Mutational analysis of a minibinder against signal peptidase I

The target was signal peptidase I from Actinomycetes, possibly a single domain of it.

Target sequence: MSGNIYVGNAGKDAPLDSGWLLGHFKAADDPRHTDAVEVKWGIHPQGDERLEWVRGDERTALLVLVSGRFRMEFPERSVLLEKQGDYVVWGPGVDHSWFAEEESVLVTVRWPSVSGYAVARE

Starting binder sequence: SRREEAFEFLLNTEDPNFIARLARQLAQLGKEWAEKFAPVLQRAADENAPLTEAEKAYLQELLDSLTPEEKEEFFIVLADVYGRAQGGF

The predicted pose of the binder on its target:
């Protein structure tokens, strides 16, 4: 891990990397580079949804609502995040989808942060 | 496949941030073959423009010139960048 300090703003930084603020994909000398976790700042317009469910993801994820109203869908239940700080955690292999009932801002933390993840799963 | 899907996305995207992310990730490999991709990808990113038809053809030539091992590395990086762009968690 770099010894440097990085100070930024998620709203400004996240769009440059599809919402992702931190993970293995940052430059090796960047304080935001790490193999331990990936962190995303997600901005979702009202009505935004994931039409195709995520299947078989082997990472653990934490999703925290910063603002808005955001629904997670799992095979056996629906979870509504509706107050600042509401969160949900799901483990490896848990299929999921989502729908933004209002314009929503969320923080995702998932782990591990591994190069080649998408290809290895094919 | 994920690789085919990601490559098709690269060829058709109008998102210069995606192109810039790919260029950055390839550069981080520190490989001579990866450096050959930088000029065409960086131009599109710098000009905030999609790839031209000539650039698409050149990217295909570069890809075709790679060893199987180099192709594997290229597609690992491309698929990772594409996966992060798909709005997943």
């Amino acid at each position: 891990m770099s010894g440097n300090i990085y100070v930024g703003n998620a709203g400004k930084d996240a769009p440059l990397d599809s919402g992702w603020l931190l993970g293995h994909f940052k430059a090796a000398d960047d304080p935001r580079h790490t193999d331990a976790v990936e962190v995303k700042w997600g901005i979702h317009p009202q009505g935004d949804e994931r039409l195709e469910w995520v299947r078989g993801d082997e990472r653990t994820a934490l999703l925290v609502l910063v603002s808005g109203r955001f629904r997670m869908e799992f095979p056996e239940r629906s979870v509504l995040l509706e107050k600042q700080g509401d969160y949900v955690v799901w483990g490896p292999g848990v299929d999921h989808s989502w729908f933004a009932e209002e314009e929503s801002v969320l923080v995702t933390v998932r782990w591990p942060s591994v190069s080649g993840y998408a290809v290895a799963r094919e | 496949s994920r690789r085919e899907e990601a490559f098709e996305f690269l060829l058709n995207t109008e998102d210069p941030n995606f192109i810039a992310r790919l260029a950055r990730q390839l550069a981080q490999l520190g490989k001579e073959w990866a450096e050959k991709f930088a000029p065409v990808l960086q131009r599109a990113a710098d000009e905030n423009a999609p790839l031209t038809e000539a650039e698409k053809a050149y990217l295909q030539e570069l890809l075709d010139s790679l060893t199987p091992e180099e192709k594997e590395e290229f597609f690992i990086v491309l698929a990772d960048v594409y996966g992060r762009a798909q709005g997943g968690f």

All structures and binding outcomes were computed rather than measured, with each outcome resting on the assessment of a predicted interface.

1. The first mutant carried Lys56→Arg, Ala85→Lys and Phe89→Glu. Lys56 had no steady target contact, Ala85 grazed the target's Ser18, and Phe89, at the binder's C-terminus, lay against the target's Leu63, Phe70, Met72, Trp90, Trp98 and Thr108. Versus the starting design, which was the first template, this mutant was predicted to be a far weaker binder. No reliable pose emerged, plausibly because a carboxylate is costly to bury in a hydrophobic pocket.

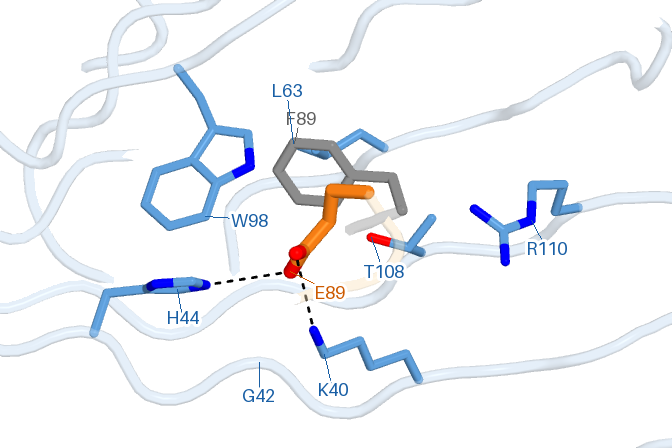
Phe89→Glu near the target's Leu63, Trp98 and Arg110, with the old side chain gray, the new one orange and target residues blue. In every panel, a dashed line is a polar contact in that particular model; only those that persist from model to model count as bonds in the text.

2. Arg24→Lys, Asp80→Glu and Phe89→Gln altered a salt bridge to the target's Asp17, hydrogen bonds to its Gly116 and Tyr117 backbone, and the pocket residue, respectively. Benchmarked against the template, the mutant ranked far lower for predicted binding. Its placement was uncertain. The first two mutations preserved charge, making polar glutamine in the pocket a reasonable suspect.

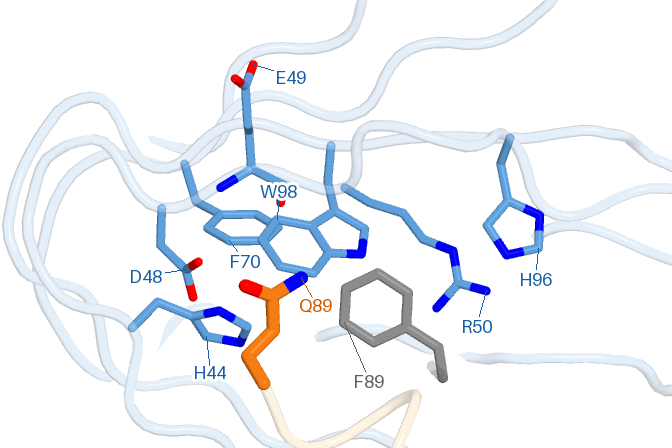
Phe89→Gln, overlaid on the template's pose, with the target's His44, Phe70 and Trp98.

3. Arg2→Asn, Arg21→Glu, Gln28→Trp and Arg84→Val were combined. On the target, Arg2 had touched Glu122, Arg21 the Leu16–Ser18 stretch, Gln28 the Phe25 and Ala27 backbone, and Arg84 Trp20 and Phe25. Relative to the template, the mutant was expected to bind far worse. It had no dependable pose, and removing positive charge near the target's acidic residues may have contributed.

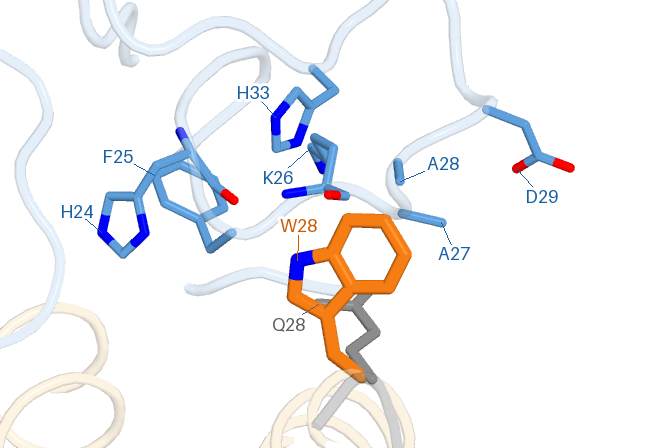
Gln28→Trp, overlaid on the template's pose, beside the target's Phe25, Lys26 and Ala27.

4. Arg21→Val, Asp80→Asn, Ala85→Pro and Phe89→Trp changed the residues facing the target's Leu16–Ser18 stretch, Gly116, Ser18 and pocket, respectively. This mutant was predicted to be much weaker than the template. It could not be placed with confidence. Proline may have distorted the binder's last helix, or tryptophan may have overfilled the pocket.

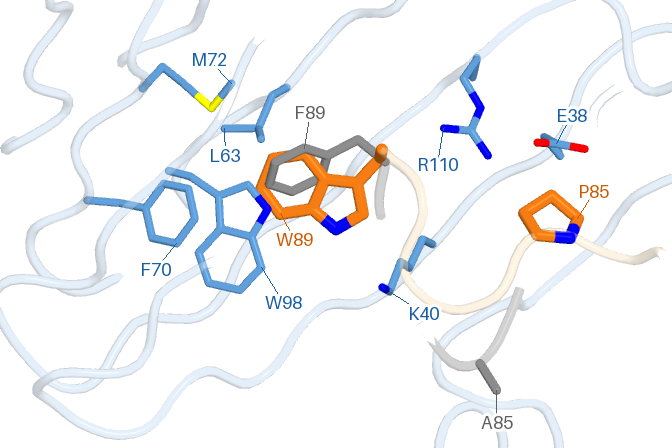
Phe89→Trp and Ala85→Pro with the target's Leu63, Phe70, Met72 and Trp98.

5. Ala38→Val, Ile76→Glu and Phe89→Tyr affected a residue with no steady target contact, one resting on the target's Val119, and the pocket residue. Against the template, predicted binding ranked far lower. No clear pose resulted, perhaps because two nonpolar contacts had acquired polar groups.

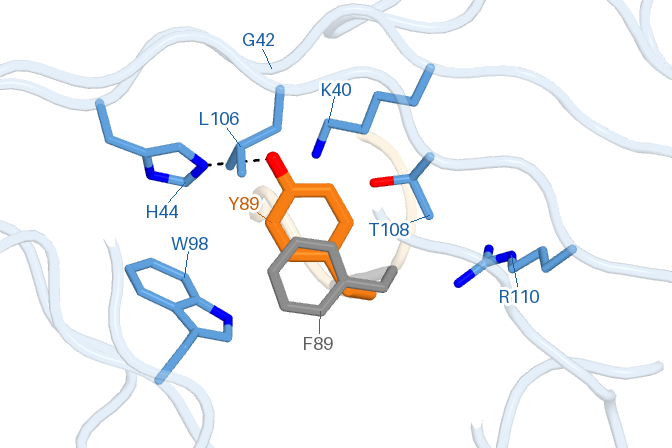
Phe89→Tyr near the target's Trp98, Leu106 and Thr108.

6. The next mutant combined Gln25→Asn, Phe75→Leu, Ile76→His and Gly88→Ser. Gln25 had lain against the target's Phe25, Phe75 had brushed the Val119 on which Ile76 rested, and the Gly88 backbone had hydrogen-bonded to the target's Lys40. Relative to the template, modelled binding was far worse. The pose was unresolved, though glycine's flexibility may have been needed to steer residue 89 into the pocket.

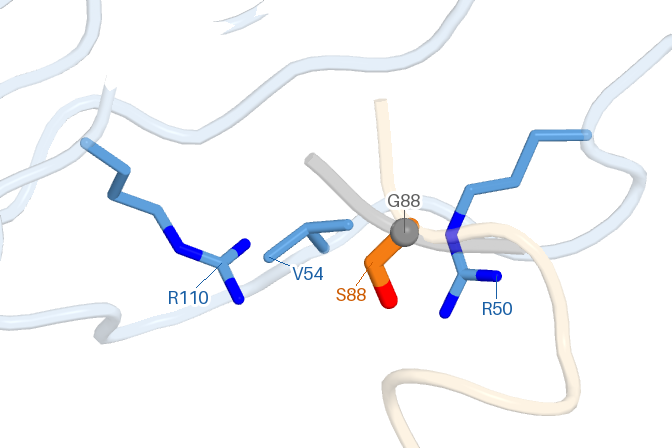
Gly88→Ser with the target's Arg50, Val54 and Arg110.

7. Ala79→Thr and Arg84→Asn both fell in the last helix, where Ala79 had skimmed the target's Ala118 and Val119, and Arg84 had lain across its Trp20 and Phe25. Versus the template, this was expected to be a much weaker binder. No trustworthy pose was found. Asparagine has neither the reach nor the charge that suit arginine to aromatic rings, a possible explanation.

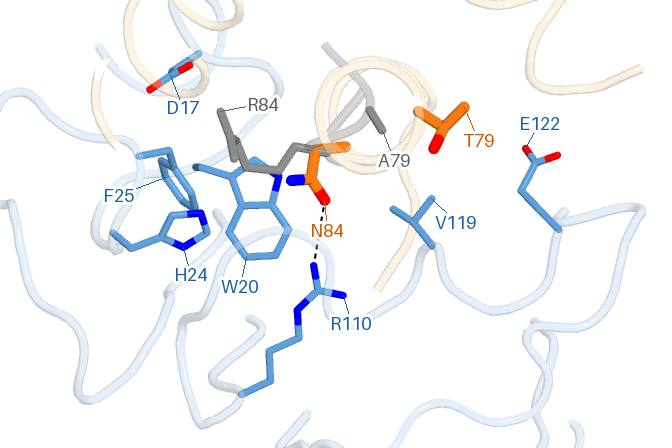
Arg84→Asn and Ala79→Thr with the target's Trp20, Phe25 and Val119.

8. Gln28→Arg, Gly87→Phe and Phe89→His replaced a hydrogen-bonding partner of the target's Phe25 and Ala27, a glycine grazing its Lys40, Arg50 and Trp98, and the pocket residue. Benchmarked against the template, predicted binding ranked far lower. Placement was again uncertain; histidine may have been too polar for the pocket, or phenylalanine too bulky beside it.

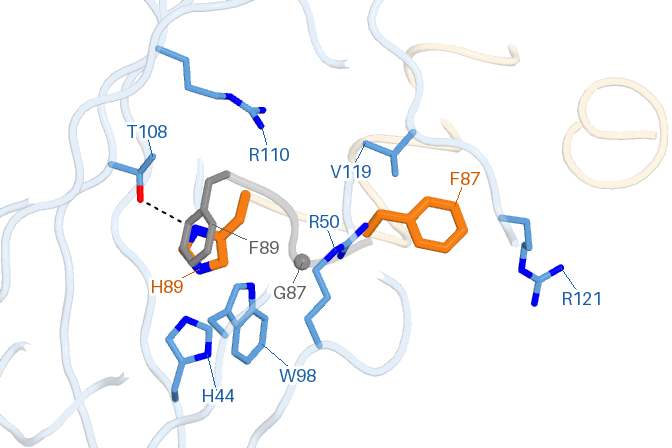
Phe89→His and Gly87→Phe near the target's Arg50, Trp98 and Arg110.

9. Asn17→Leu, Gln28→Leu, Ile76→Leu and Gly87→Ile were introduced together. Asn17 had lightly touched the target's Pro15 and Leu16, while the others had met its Phe25 and Ala27, its Val119, and its pocket rim, respectively. The mutant was predicted to bind far worse than the template. It gave no reliable pose, and the loss of Gln28's hydrogen bonds was one of several possible causes.

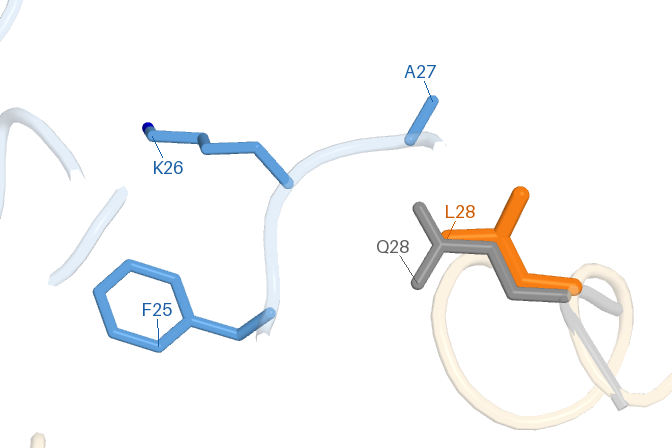
Gln28→Leu, overlaid on the template's pose, beside the target's Phe25, Lys26 and Ala27.

10. Arg21→Lys, Gln28→Val and Arg84→Trp altered contacts with the target's Leu16–Ser18 stretch, its Phe25–Ala27 backbone, and its Trp20 and Phe25 rings. Versus the template, this was predicted to be the weaker binder, by a plain rather than a large margin. The pose remained uncertain, so the contacts could not explain the milder decline.

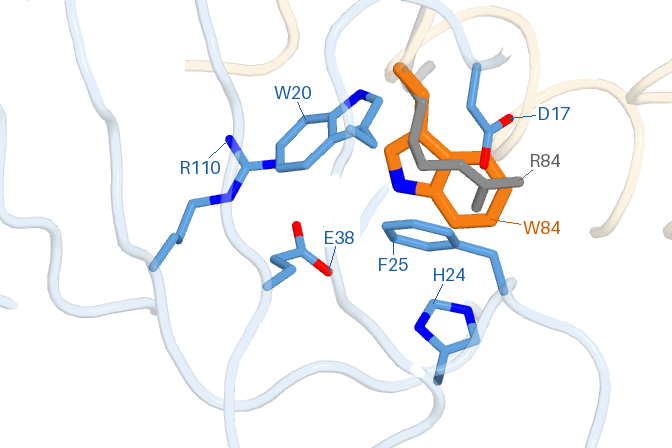
Arg84→Trp with the target's Trp20, His24 and Phe25.

11. Arg2→Lys and Arg84→Val replaced arginines that had touched the target's Glu122 and its Trp20–Phe25 pair, respectively. Against the template, the mutant ranked far lower for predicted binding. No dependable pose emerged. Since lysine kept the charge at position 2, suspicion fell mainly on the short valine, though it was not tested alone.

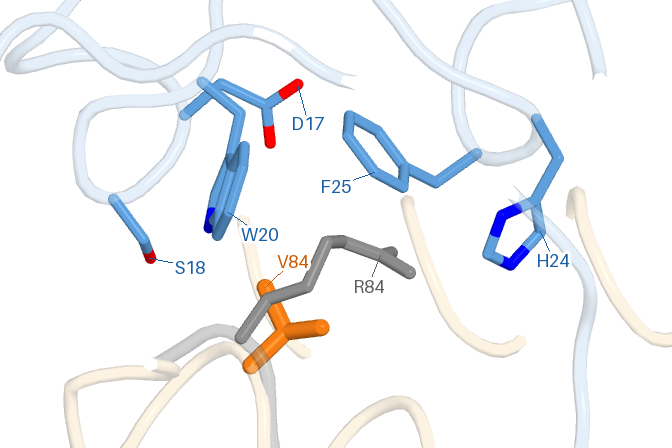
Arg84→Val near the target's Trp20 and Phe25.

12. Arg21→Gln and Phe89→Ile changed the residue along the target's Leu16–Ser18 stretch and the pocket residue. Relative to the template, the mutant was predicted to bind better, and it became the new template. Gln21 kept the packing and the hydrogen bond to Ser18, while the binder's Arg24 took over the bond to the Leu16 backbone. Ile89 still met the target's Leu63, Phe70, Trp90 and Trp98, but lost the Met72 and Thr108 contacts and a backbone bond to Arg110. The binder's Gln25 and Gly87 gained hydrogen bonds to the target's Phe25 and Arg50, respectively. A compact hydrophobic residue may have let the C-terminus seat better, although neither mutation could be credited alone.

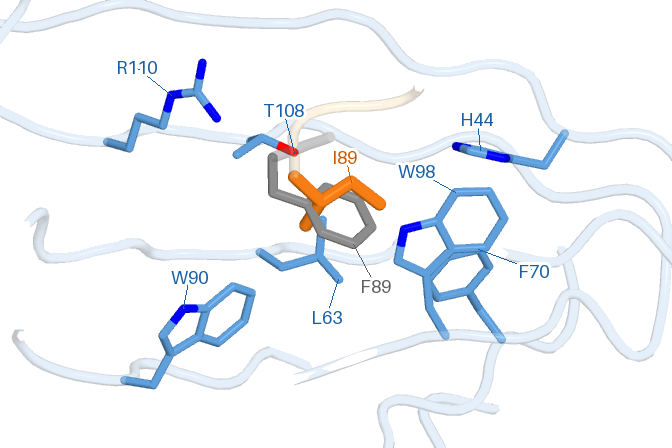
Phe89→Ile among the target's Leu63, Phe70, Trp90 and Trp98.

13. Asp80→Glu, Arg84→Phe and Ala85→Lys altered residues that had met the target's Ser115–Tyr117 stretch, its Trp20 and Phe25, and, faintly, its Ser18. Versus the new template, this was modelled as a far weaker binder. It could not be placed reliably. The longer glutamate may have misaligned the backbone hydrogen bonds, and an aromatic ring may have been a poor substitute for arginine.

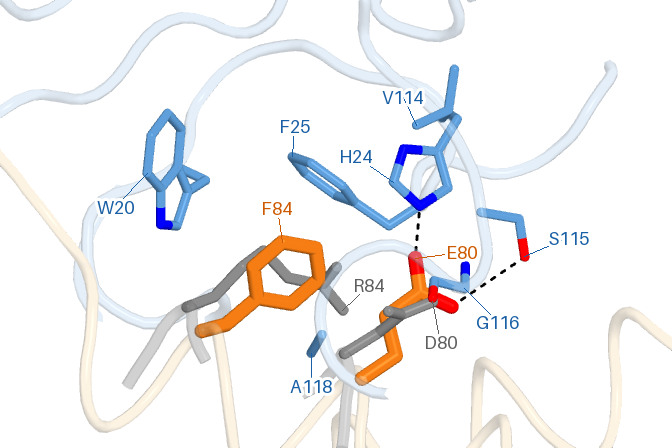
Asp80→Glu and Arg84→Phe with the target's Trp20, Phe25, Ser115 and Gly116.

14. Gln25→Glu, Gln86→Phe and Gly87→Val followed. Gln25 had packed against and hydrogen-bonded to the target's Phe25, and the other two had bonded to its Arg50 through their backbones. Benchmarked against the template, the mutant ranked higher for predicted binding and replaced it. Glu25 kept the packing but lost the hydrogen bond and lay near the target's like-charged Asp17. Phe86 retained its bond, whereas Val87 only brushed the target's Arg50, Val54 and Trp98. These contacts did not explain the gain.

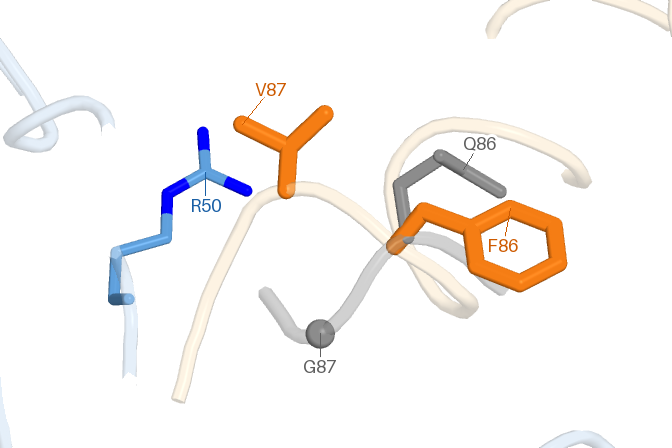
Gly87→Val and Gln86→Phe beside the target's Arg50, with the old binder overlaid on the new pose.

15. Leu22→Val, Pro39→Ala, Val81→Ala and Ala85→Lys changed three residues without steady target contacts and one grazing the target's Ser18. Relative to the template, the mutant was expected to bind better, and it was carried forward. Lys85 now packed against Ser18, and the binder's Asn17 against the target's Leu16. Arg24 and Gln28 gained hydrogen bonds to the target's Phe25 and Ala28 backbone, respectively, while Gln28 lost its bond to Phe25, Asp80 its bond to Ser115, and Arg3 its contact with Val119. A slight resettling of the helices may have helped. Lys85 had also appeared in mutants 1 and 13, whose predicted losses therefore probably arose from their other mutations.

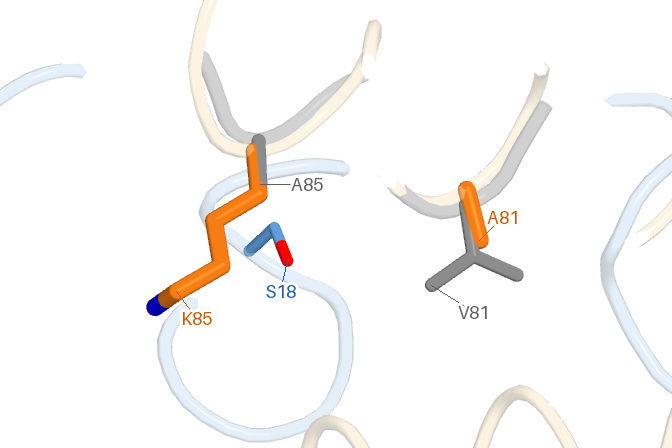
Ala85→Lys and Val81→Ala with the target's Ser18.

16. Arg3→Leu, Phe18→Gln, Phe75→Glu and Phe86→Leu were combined. Arg3 had formed a salt bridge with the target's Glu122, Phe18 and Phe75 had skimmed its Ser18 and Val119, and the Phe86 backbone had bonded to its Arg50. Versus the template, this was predicted to be a much weaker binder. No clear pose emerged, perhaps because the salt bridge was removed or because polar replacements for two phenylalanines loosened the binder's fold.

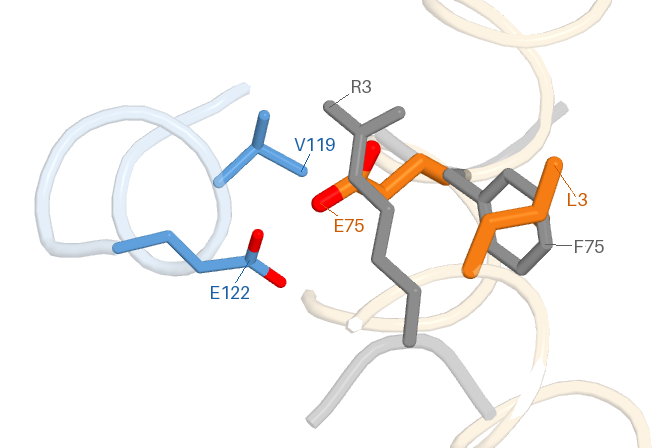
Arg3→Leu and Phe75→Glu, overlaid on the template's pose, with the target's Val119 and Glu122.

Mutant 15 was the best design overall, with a confidently modelled interface and predicted binding far better than at the start. It carried Arg21→Gln, Leu22→Val, Gln25→Glu, Pro39→Ala, Val81→Ala, Ala85→Lys, Gln86→Phe, Gly87→Val and Phe89→Ile.

Final binder sequence: SRREEAFEFLLNTEDPNFIAQVARELAQLGKEWAEKFAAVLQRAADENAPLTEAEKAYLQELLDSLTPEEKEEFFIVLADAYGRKFVGI

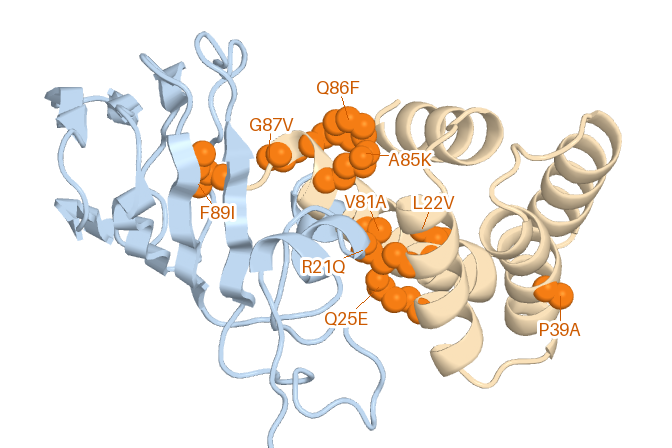
The final complex, with the target pale blue, the binder pale orange and the side chains that differ from the start as orange spheres.

Although no mutation was tested alone, the predictions favored a compact hydrophobic residue such as isoleucine at binder position 89, in the target's Leu63, Phe70, Trp90 and Trp98 pocket, preceded by a flexible Gly88. In the last helix they favored Arg84 across the target's Trp20 and Phe25, the short Asp80 bonded to its Gly116–Ala118 backbone, and the nonpolar Ile76 on its Val119. Elsewhere they favored Arg3 and Arg24 paired with the target's Glu122 and Asp17, Gln21 against Asp17, and Gln28 hydrogen-bonding to the target's backbone around Ala27 and Ala28. They argued against polar, charged or larger aromatic residues at position 89 and proline in the last helix, and every mutant that replaced Ile76, Asp80, Arg84 or Gln28 was predicted to bind worse.